Antibody substitutions at the surface of PhoP

The target was PhoP, the bacterial alkaline phosphatase synthesis transcriptional regulatory protein, and the sequence used may represent one domain of it. The site comprised two alanine-rich helices and the loops beside them.

Target sequence: MKKKVLVCDDEPHIAESVAYIVDSLGCECLTAVNGEEALQYARDELPEVLVLDVRMPKMDGYAVCAQLKSDVATAGIRIIMLTAFGQRRDEEASEAAGADEFMAKPFSPRRLRIRLGELLGVAERIR

Starting antibody Fv, heavy and light chains: VH: EVQLVQSGAEVKKPGSSVKVSCKASGGILRVDPISWVRQAPGQGLEWMGVILPILGKTNYAQKFQGRVTITADESTSTAYMELSSLRSEDTAVYYCARLRLKDRTLGSWGQGTLVTVSS VL: NFMLTQPHSVSESPGKTVTISCTRSSGSIGRHGVQWYQQRPGSAPTTVIYEFRKRPSGVPDRFSGSIDSSSNSASLTISGLKTEDEADYYCQSGGNTVFYTVFGGGTKLTVL

Predicted structure:
């Protein structure tokens, strides 16, 4: 069974970029465009990793993260928050909501690939 | 560390209500779950309930269901606990405490608010 | 729903070791984390152990935690007892969500 990564971002080019990285690691990528969809997919599919945008309308990434971490059934999903660059409050809010890691946008595709590879336990060549 | 500062001691008559406030420094109440715990004189810690403001969710211990209301005001970073139909057995120190989502630790506690219920 | 049961009191001499038990009435003790709090008179509780055995910064390594699946219990062990360790100790655990929390009844530690 391929390991699964869920990406939640309402910007198609971000979701597409993450999906390309996930595919390059031999993993399956699921895409959600809003927080409610992300919660549904996370509960149904139990991905190993969720890449989660902070800024989304209505249910933002902090609310999604807090909900998943509040229940042992989904708390094991590793969550990387995509935050705004240089915002200390975003980092503090990510930690309070239970995020495992955070990465500022615009993110380095190389850094994200390395972190995903490590979280998924997939060997990767170092350049 | 987040500091929690509670409102001052209160003396109340049986049958009345009390509302205790708990202000979080740092202004991140939206993502901070806040639990309320009381301790009667000479007794142990008793969990009353929790609010997780970012989810819009509360839950109360069965013993207090129907008498306790826990709310939060994100604009002032303040949580509130209201206990109604007070009895002498409700005399206690009331604490608010911040719950860490990752490990469920009550890691930061307010200083406590003594509520005395007497005739 | 479940209960956490602690002995009402324990006592031991300075320099010795004491163990305080916390027994869970239903559900596996190991499924949900166990925290331990120290409370001195007139003060709010403070964390001495979280997630079964982890120590917050500033807590001496003579405080340790463990679990025993066969008795469905957690334990706080304090070695090299000091008079300053005299306090009430509470265990705490939860269920599947953060919306339910239980404390043990508390244990008064006397150091004589």
């Amino acid at each position: 069974m391929k390991k699964k990564v869920l990406v939640c971002d309402d910007e198609p080019h971000i979701a597409e970029s993450v999906a390309y990285i996930v595919d390059s690691l031999g993993c399956e990528c699921l895409t959600a465009v809003n927080g409610e969809e992300a919660l549904q997919y996370a509960r149904d599919e139990l991905p190993e990793v969720l890449v989660l945008d902070v800024r989304m309308p209505k249910m933002d990434g902090y609310a999604v993260c807090a909900q998943l971490k509040s229940d042992v059934a989904t708390a094991g999903i590793r969550i990387i928050m995509l935050t705004a660059f240089g915002q200390r409050r975003d980092e503090e809010a990510s930690e309070a909501a239970g995020a495992d890691e955070f990465m500022a946008k615009p993110f380095s595709p190389r850094r994200l690939r390395i972190r995903l590879g490590e979280l998924l336990g997939v060997a990767e060549r170092i350049r | 560390e987040v500091q929690l500062v509670q409102s001052g001691a209160e003396v109340k008559k049986p049958g009345s209500s009390v509302k205790v406030s708990c202000k979080a420094s740092g202004g991140i109440l939206r993502v901070d779950p806040i639990s309320w715990v009381r301790q009667a004189p000479g007794q142990g810690l008793e969990w009353m309930g929790v609010i997780l403001p970012i989810l819009g969710k509360t839950n109360y211990a069965q013993k207090f269901q129907g008498r306790v209301t826990i709310t939060a005001d994100e604009s002032t970073s303040t949580a509130y606990m209201e206990l109604s139909s007070l009895r002498s057995e409700d005399t206690a120190v009331y604490y608010c405490a911040r719950l860490r989502l990752k490990d469920r630790t009550l890691g930061s506690w307010g200083q406590g608010t003594l509520v005395t219920v007497s005739s | 729903n479940f209960m956490l049961t602690q002995p009402h009191s324990v006592s031991e001499s300075p320099g010795k070791t004491v163990t305080i038990s916390c027994t869970r009435s239903s559900g596996s003790i190991g499924r949900h984390g166990v925290q331990w709090y120290q409370q001195r008179p007139g003060s709010a509780p403070t964390t001495v152990i979280y997630e079964f055995r982890k120590r917050p910064s500033g807590v001496p390594d003579r405080f340790s935690g463990s679990i025993d699946s066969s008795s469905n219990s957690a334990s706080l062990t304090i070695s090299g007892l000091k008079t300053e360790d005299e306090a009430d100790y509470y265990c705490q655990s939860g269920g599947n969500t953060v919306f339910y929390t239980v404390f043990g009844g508390g244990t008064k530690l006397t150091v004589l």

Residues were numbered sequentially along each chain, not by an antibody scheme. All structures were computed, and every verdict on binding came from a predicted score for the interface, not from a measurement.

In the starting model, the heavy chain covered the helices, around target Tyr62 and Ala96, while light CDR-L3 ran along target Ser70 to Val72, where the first helix gave way to a loop. Each mutant was made from the best design so far, the incumbent, and compared with it.

The first mutant changed heavy Lys57 to Asn in CDR-H2, where the lysine had no stable contact with the target. The substitution was predicted to weaken binding greatly and was discarded. The antibody could no longer be placed reliably on PhoP, so there were no contacts to explain the loss.

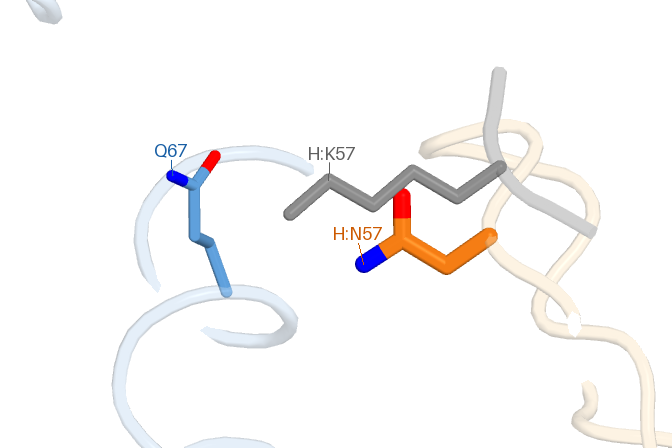
Heavy Lys57 to Asn near target Gln67, with the old side chain gray, the new one orange and the target blue. Here and below, any dashes link polar atoms that lie close in one sampled model; the discussion ignores those that don't recur across predictions.

Next came heavy Asp32 to Ile in CDR-H1, where the aspartate only grazed target Ala96. This mutant was far superior by the score and became the incumbent. The isoleucine made no lasting contact itself, but heavy Leu55 gained packing against target Ala63 and Ala66, and heavy Arg104 formed a hydrogen bond to the backbone of target Lys69. Heavy Ile28 lost its contact with target Ala93. Stripping water from a charged group is costly, so removing a carboxylate beside a nonpolar patch may have let the loops settle better.

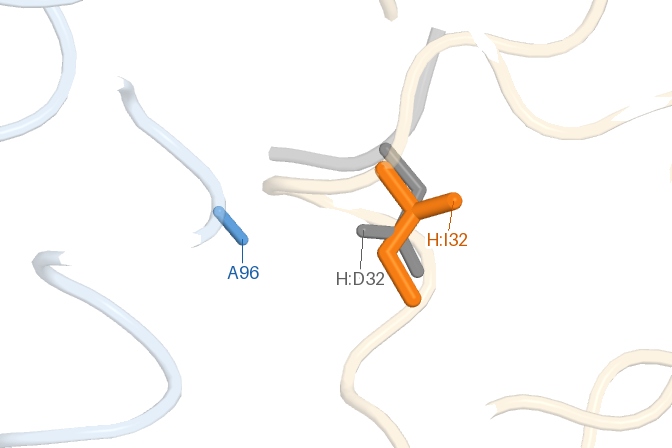
Heavy Asp32 to Ile, with target Ala96.

In CDR-H3, heavy Leu101 to His replaced a side chain that rested on target Ala66 and Ala97, one from each helix. Predicted binding was about the same, and the incumbent stayed. Histidine kept both contacts and added target Gly98, while heavy Ile28 and Val31 gained packing nearby. The extra contact may have been offset by putting a polar ring in a nonpolar spot.

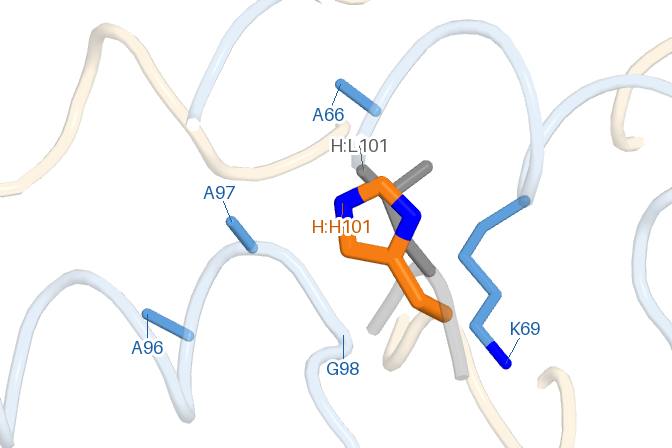
Heavy Leu101 to His, among target Ala66, Lys69, Ala96, Ala97 and Gly98.

Heavy Val31 to Leu lengthened a CDR-H1 side chain that lay against target Ala93 and Ala96. The mutant was comparable by the score and was not kept. Leucine retained target Ala93 and exchanged Ala96 for Tyr62, apparently an even trade.

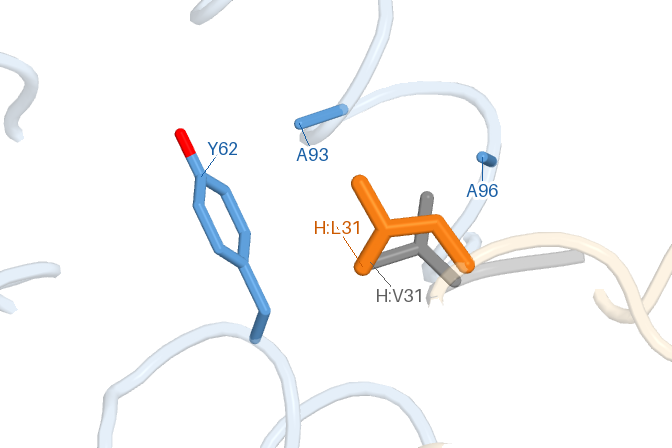
Heavy Val31 to Leu, with target Tyr62, Ala93 and Ala96.

In CDR-L3, light Thr97 to Ile altered a residue that brushed target Ser70 and Asp71. It was predicted to diminish binding, so threonine stayed. Isoleucine found no stable contact, and the backbone hydrogen bonds from light Asn96 to target Val72 and from light Val98 to target Ser70 disappeared. New packing by heavy Val31 on target Tyr62 and light Phe99 on target Ser70 evidently did not compensate. Threonine may have helped hold the loop in shape for backbone pairing.

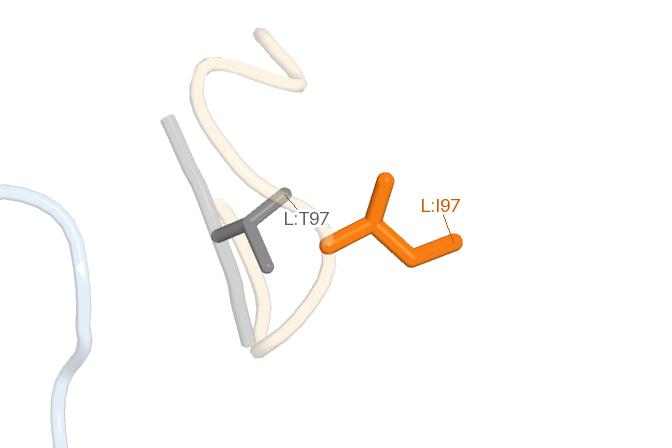
Light Thr97 to Ile, with the old binder laid onto the new pose and no target residue near enough to draw.

Light Asn96 to Gly removed the neighboring side chain, at a residue that both packed against target Val72 and bonded to its backbone. Predicted binding hardly moved, and the incumbent stood. Glycine kept the backbone bond, though the packing was lost, as was the bond from heavy Arg104 to target Lys69. This suggested that the position contributed mostly through its main chain.

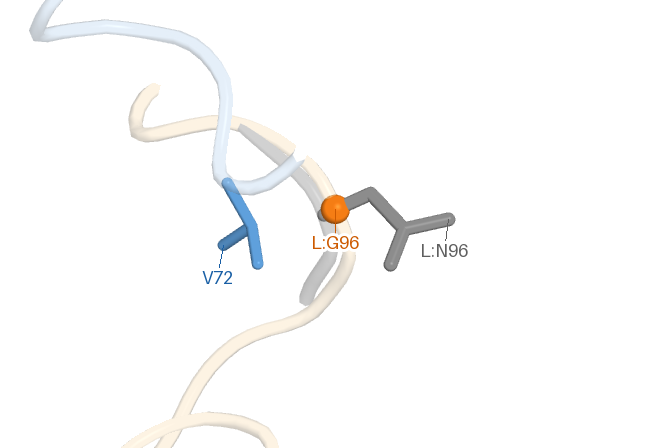
Light Asn96 to Gly, with target Val72.

Light Arg31 to Lys preserved the positive charge at a CDR-L1 position in faint contact with target Val72. By the score the two designs were about level, and arginine remained. Lysine made no persistent contact, and heavy Arg104 again lost its bond to target Lys69, which implied that this bond alone was worth little.

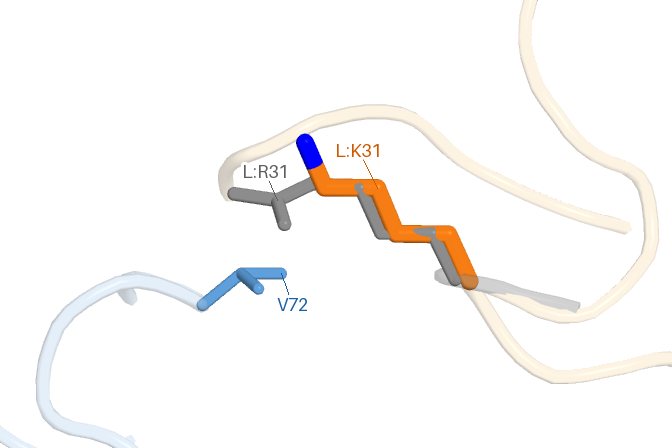
Light Arg31 to Lys, near target Val72.

Light Val98 to Thr exchanged a methyl group for a hydroxyl. The valine had packed against target Ser70 and shared a backbone hydrogen bond with it. This mutant was inferior by the score and was dropped. Threonine kept both interactions, while heavy Arg104 lost its bond to target Lys69 and light Asn96 its packing on target Val72. Those losses had been tolerated before, so a likelier cause was the cost of partly burying a polar group.

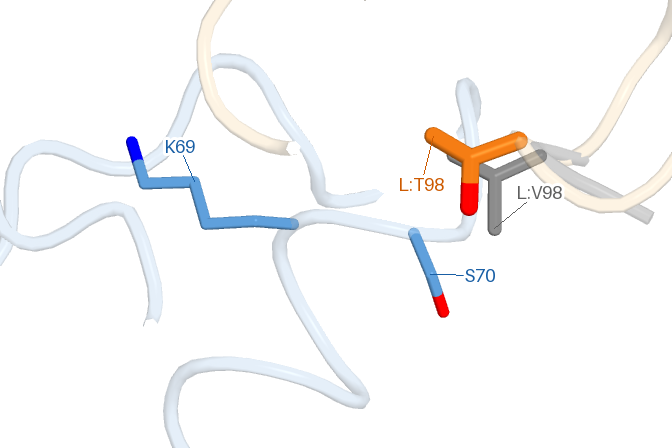
Light Val98 to Thr, with target Lys69 and Ser70.

Heavy Arg104 to Trp changed the CDR-H3 residue whose contact with the target was that hydrogen bond to the Lys69 backbone. The substitution was predicted to strengthen binding and joined heavy Ile32 in the incumbent. Tryptophan preserved the bond and also packed against target Ser70, Asp71 and Val72. An indole combines a hydrogen bond donor with a broad, rigid face, which probably suited the end of this helix.

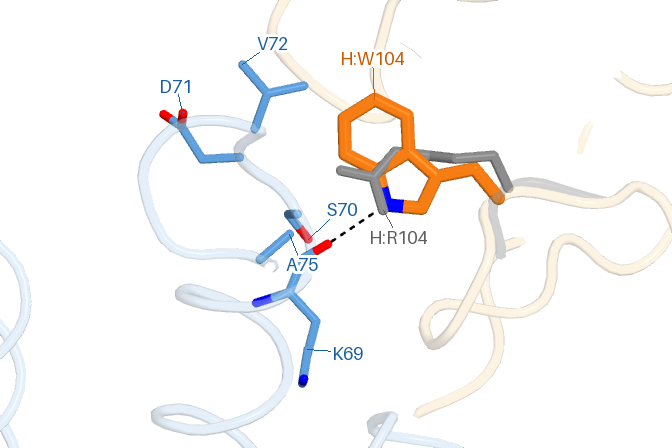
Heavy Arg104 to Trp, with target Lys69, Ser70, Asp71, Val72 and Ala75.

On this background, heavy Val31 to Phe put a ring where valine touched target Ala93 and Ala96. The prediction was essentially unchanged, and valine was retained. Phenylalanine held both alanines and reached target Tyr62 as well. As with leucine, the site seemed to accept extra hydrophobic bulk without rewarding it.

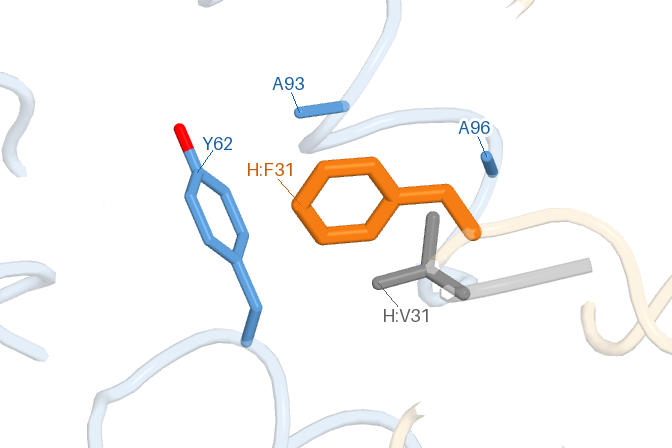
Heavy Val31 to Phe, with target Tyr62, Ala93 and Ala96.

Light Arg31 to Lys was then tried on the newer incumbent, in which arginine still just reached target Val72. It again made no appreciable difference to predicted binding and was not adopted. Lysine made the same glancing contact, as might be expected of similar residues at the rim of an interface.

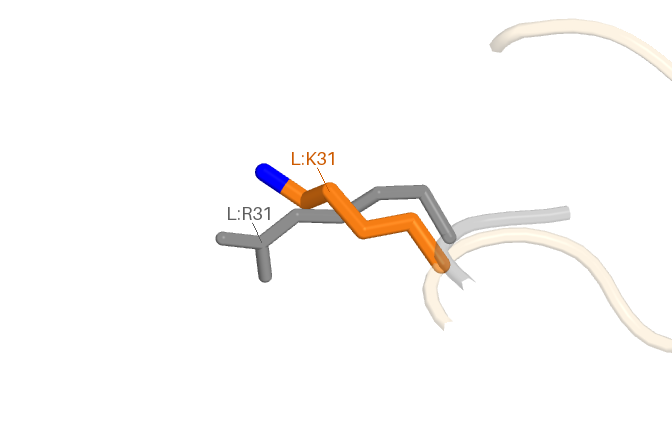
Light Arg31 to Lys, with no target residue close enough to draw.

A double mutant combined light His32 to Trp in CDR-L1 with light Phe99 to Ala in CDR-L3. The histidine had skimmed target Val72, and the phenylalanine target Ser70. Together they were predicted to weaken binding, and neither was kept. Tryptophan packed against target Val72, and alanine made a backbone bond with target Ser70. Heavy Lys57 also bonded to target Gln67, and heavy Leu101 reached target Ser70. However, light Asn96 lost both its bond and its packing with target Val72, and light Val98 its packing with target Ser70. Disturbing CDR-L3 probably outweighed the gains, though neither substitution could be blamed alone.

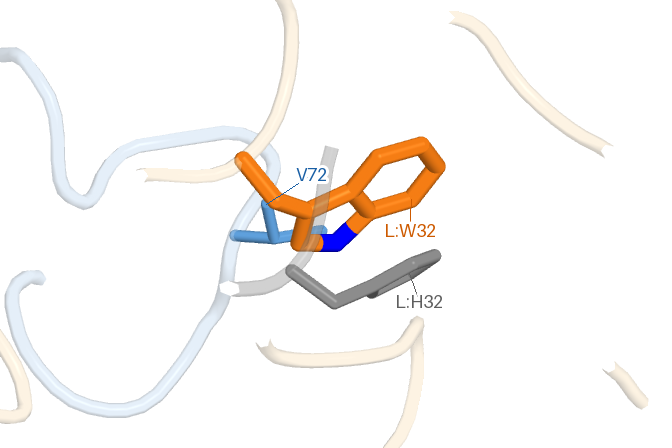
Light His32 to Trp, with target Val72.

Another pair was heavy Leu55 to Phe and heavy Lys102 to Tyr. The leucine, in CDR-H2, sat on target Ala63, Ala66 and Gln67, while the lysine, in CDR-H3, lightly touched target Gly98, Ala99 and Asp100. The mutant was far inferior by the score and was set aside. It yielded no trustworthy binding geometry. A ring may have been too bulky against the helix, but the two substitutions were not separated.

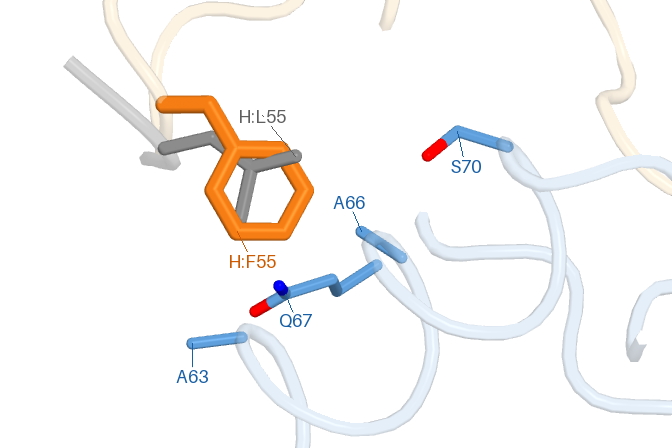
Heavy Leu55 to Phe, with target Ala63, Ala66, Gln67 and Ser70.

Heavy Lys102 to His then changed only the lysine, with its marginal contact along target Gly98 to Asp100. Binding was predicted to stay much as it was, and the incumbent held. Histidine packed against target Gly98 and Asp100 and formed a hydrogen bond to the latter. That bond may merely have replaced bonds to water.

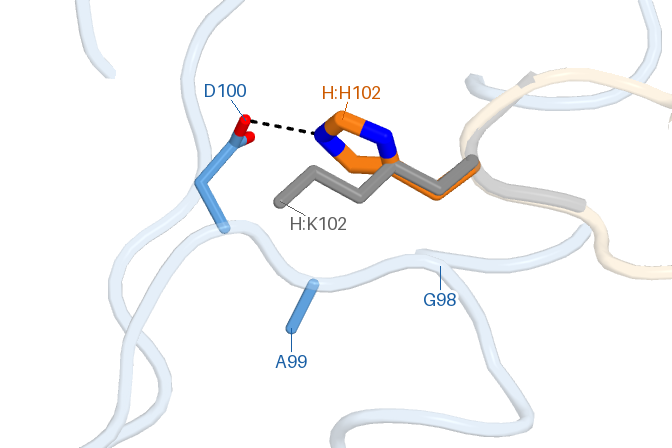
Heavy Lys102 to His, with target Gly98, Ala99 and Asp100.

Light His32 to Phe revisited the histidine at the edge of target Val72. The mutant roughly tied with the incumbent by the score and was not carried forward. Phenylalanine packed against that valine, so a nonpolar ring appeared to fit there while adding little.

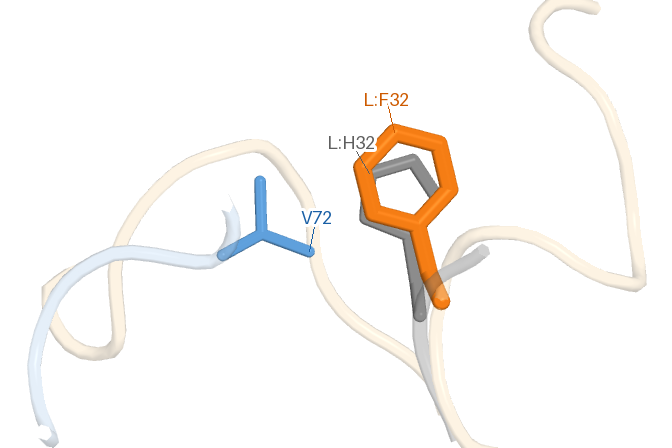
Light His32 to Phe, with target Val72.

Heavy Trp104 to Phe shrank the ring that bonded to the backbone of target Lys69 and covered target Ser70, Asp71 and Val72. This was predicted to diminish binding, and tryptophan stayed. Phenylalanine retained only the Val72 contact, although heavy Lys57 gained a bond to target Gln67. Since arginine had offered the bond without the packing, and phenylalanine some packing without the bond, tryptophan's advantage probably lay in supplying both.

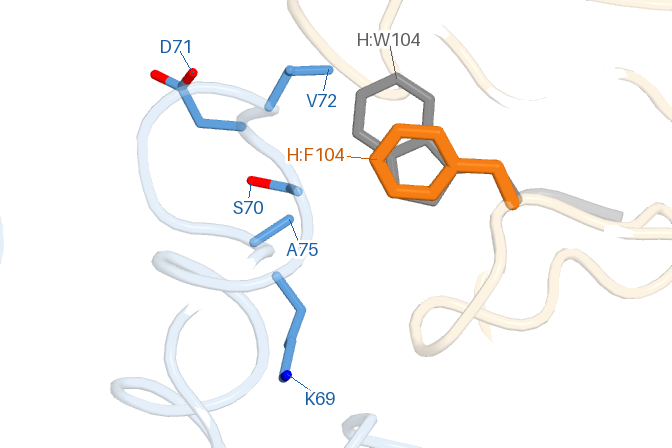
Heavy Trp104 to Phe, with target Lys69, Ser70, Asp71, Val72 and Ala75.

Heavy Ile32 to Ser was paired with light Gly94 to Val in CDR-L3. The isoleucine made at most a slight contact with target Ala96, and the glycine had no consistent partner on the target. The pair was predicted to boost binding and became the incumbent. Serine likewise only grazed target Ala96, and valine made no stable contact. Elsewhere, heavy Ile28 gained packing on target Glu92 and Ala96, and heavy Leu101 on target Lys69. Heavy Trp104 lost its packing on target Ser70 and Asp71, as did light Asn96 on target Val72. The benefit seemed indirect, perhaps from a stiffer CDR-L3 or a resettled CDR-H1, and could not be assigned to either substitution.

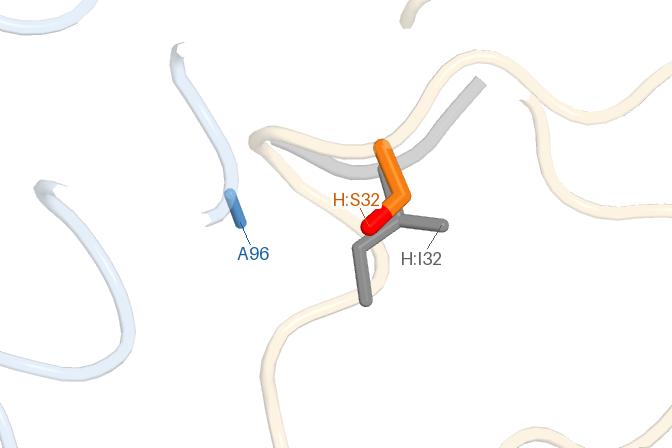
Heavy Ile32 to Ser, with target Ala96.

That mutant was the best overall, with a confidently modelled interface, and was far superior to the start by the score. Its net substitutions were heavy Asp32 to Ser, heavy Arg104 to Trp and light Gly94 to Val.

Final sequence: VH: EVQLVQSGAEVKKPGSSVKVSCKASGGILRVSPISWVRQAPGQGLEWMGVILPILGKTNYAQKFQGRVTITADESTSTAYMELSSLRSEDTAVYYCARLRLKDWTLGSWGQGTLVTVSS VL: NFMLTQPHSVSESPGKTVTISCTRSSGSIGRHGVQWYQQRPGSAPTTVIYEFRKRPSGVPDRFSGSIDSSSNSASLTISGLKTEDEADYYCQSVGNTVFYTVFGGGTKLTVL

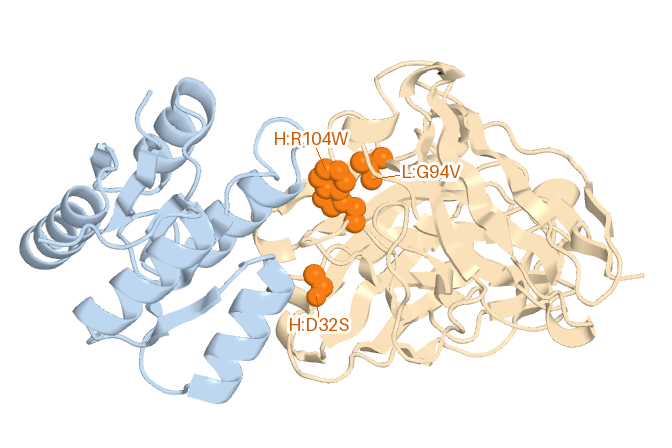
The whole final complex, with the target pale blue, the binder pale orange and the side chains that differ from the start as orange spheres.

Taken together, the predictions favored a binder that laid aliphatic side chains across PhoP's helices. Heavy Ile28 and Val31 covered the region around target Ala96, heavy Ile54 and Leu55 covered target Tyr62, Ala63 and Gln67, and heavy Leu101 spanned both helices. Heavy Arg30, never varied, added a salt bridge to target Asp60. At heavy position 104 the preferred residue was tryptophan, able both to bond to the backbone of target Lys69 and to pack against the adjoining loop. The predictions also favored an uncharged residue at heavy position 32, with serine alongside light Val94 the best combination tried.

On the light chain, they favored a CDR-L3 that kept its backbone paired with target Ser70 and Val72, with threonine at position 97 and nonpolar valine at 98. They argued against disturbing that pairing, against asparagine in place of heavy Lys57, and against combining heavy Phe55 with Tyr102. Extra contacts from heavy positions 31, 101 and 102 or light position 32 were tolerated but brought no predicted gain.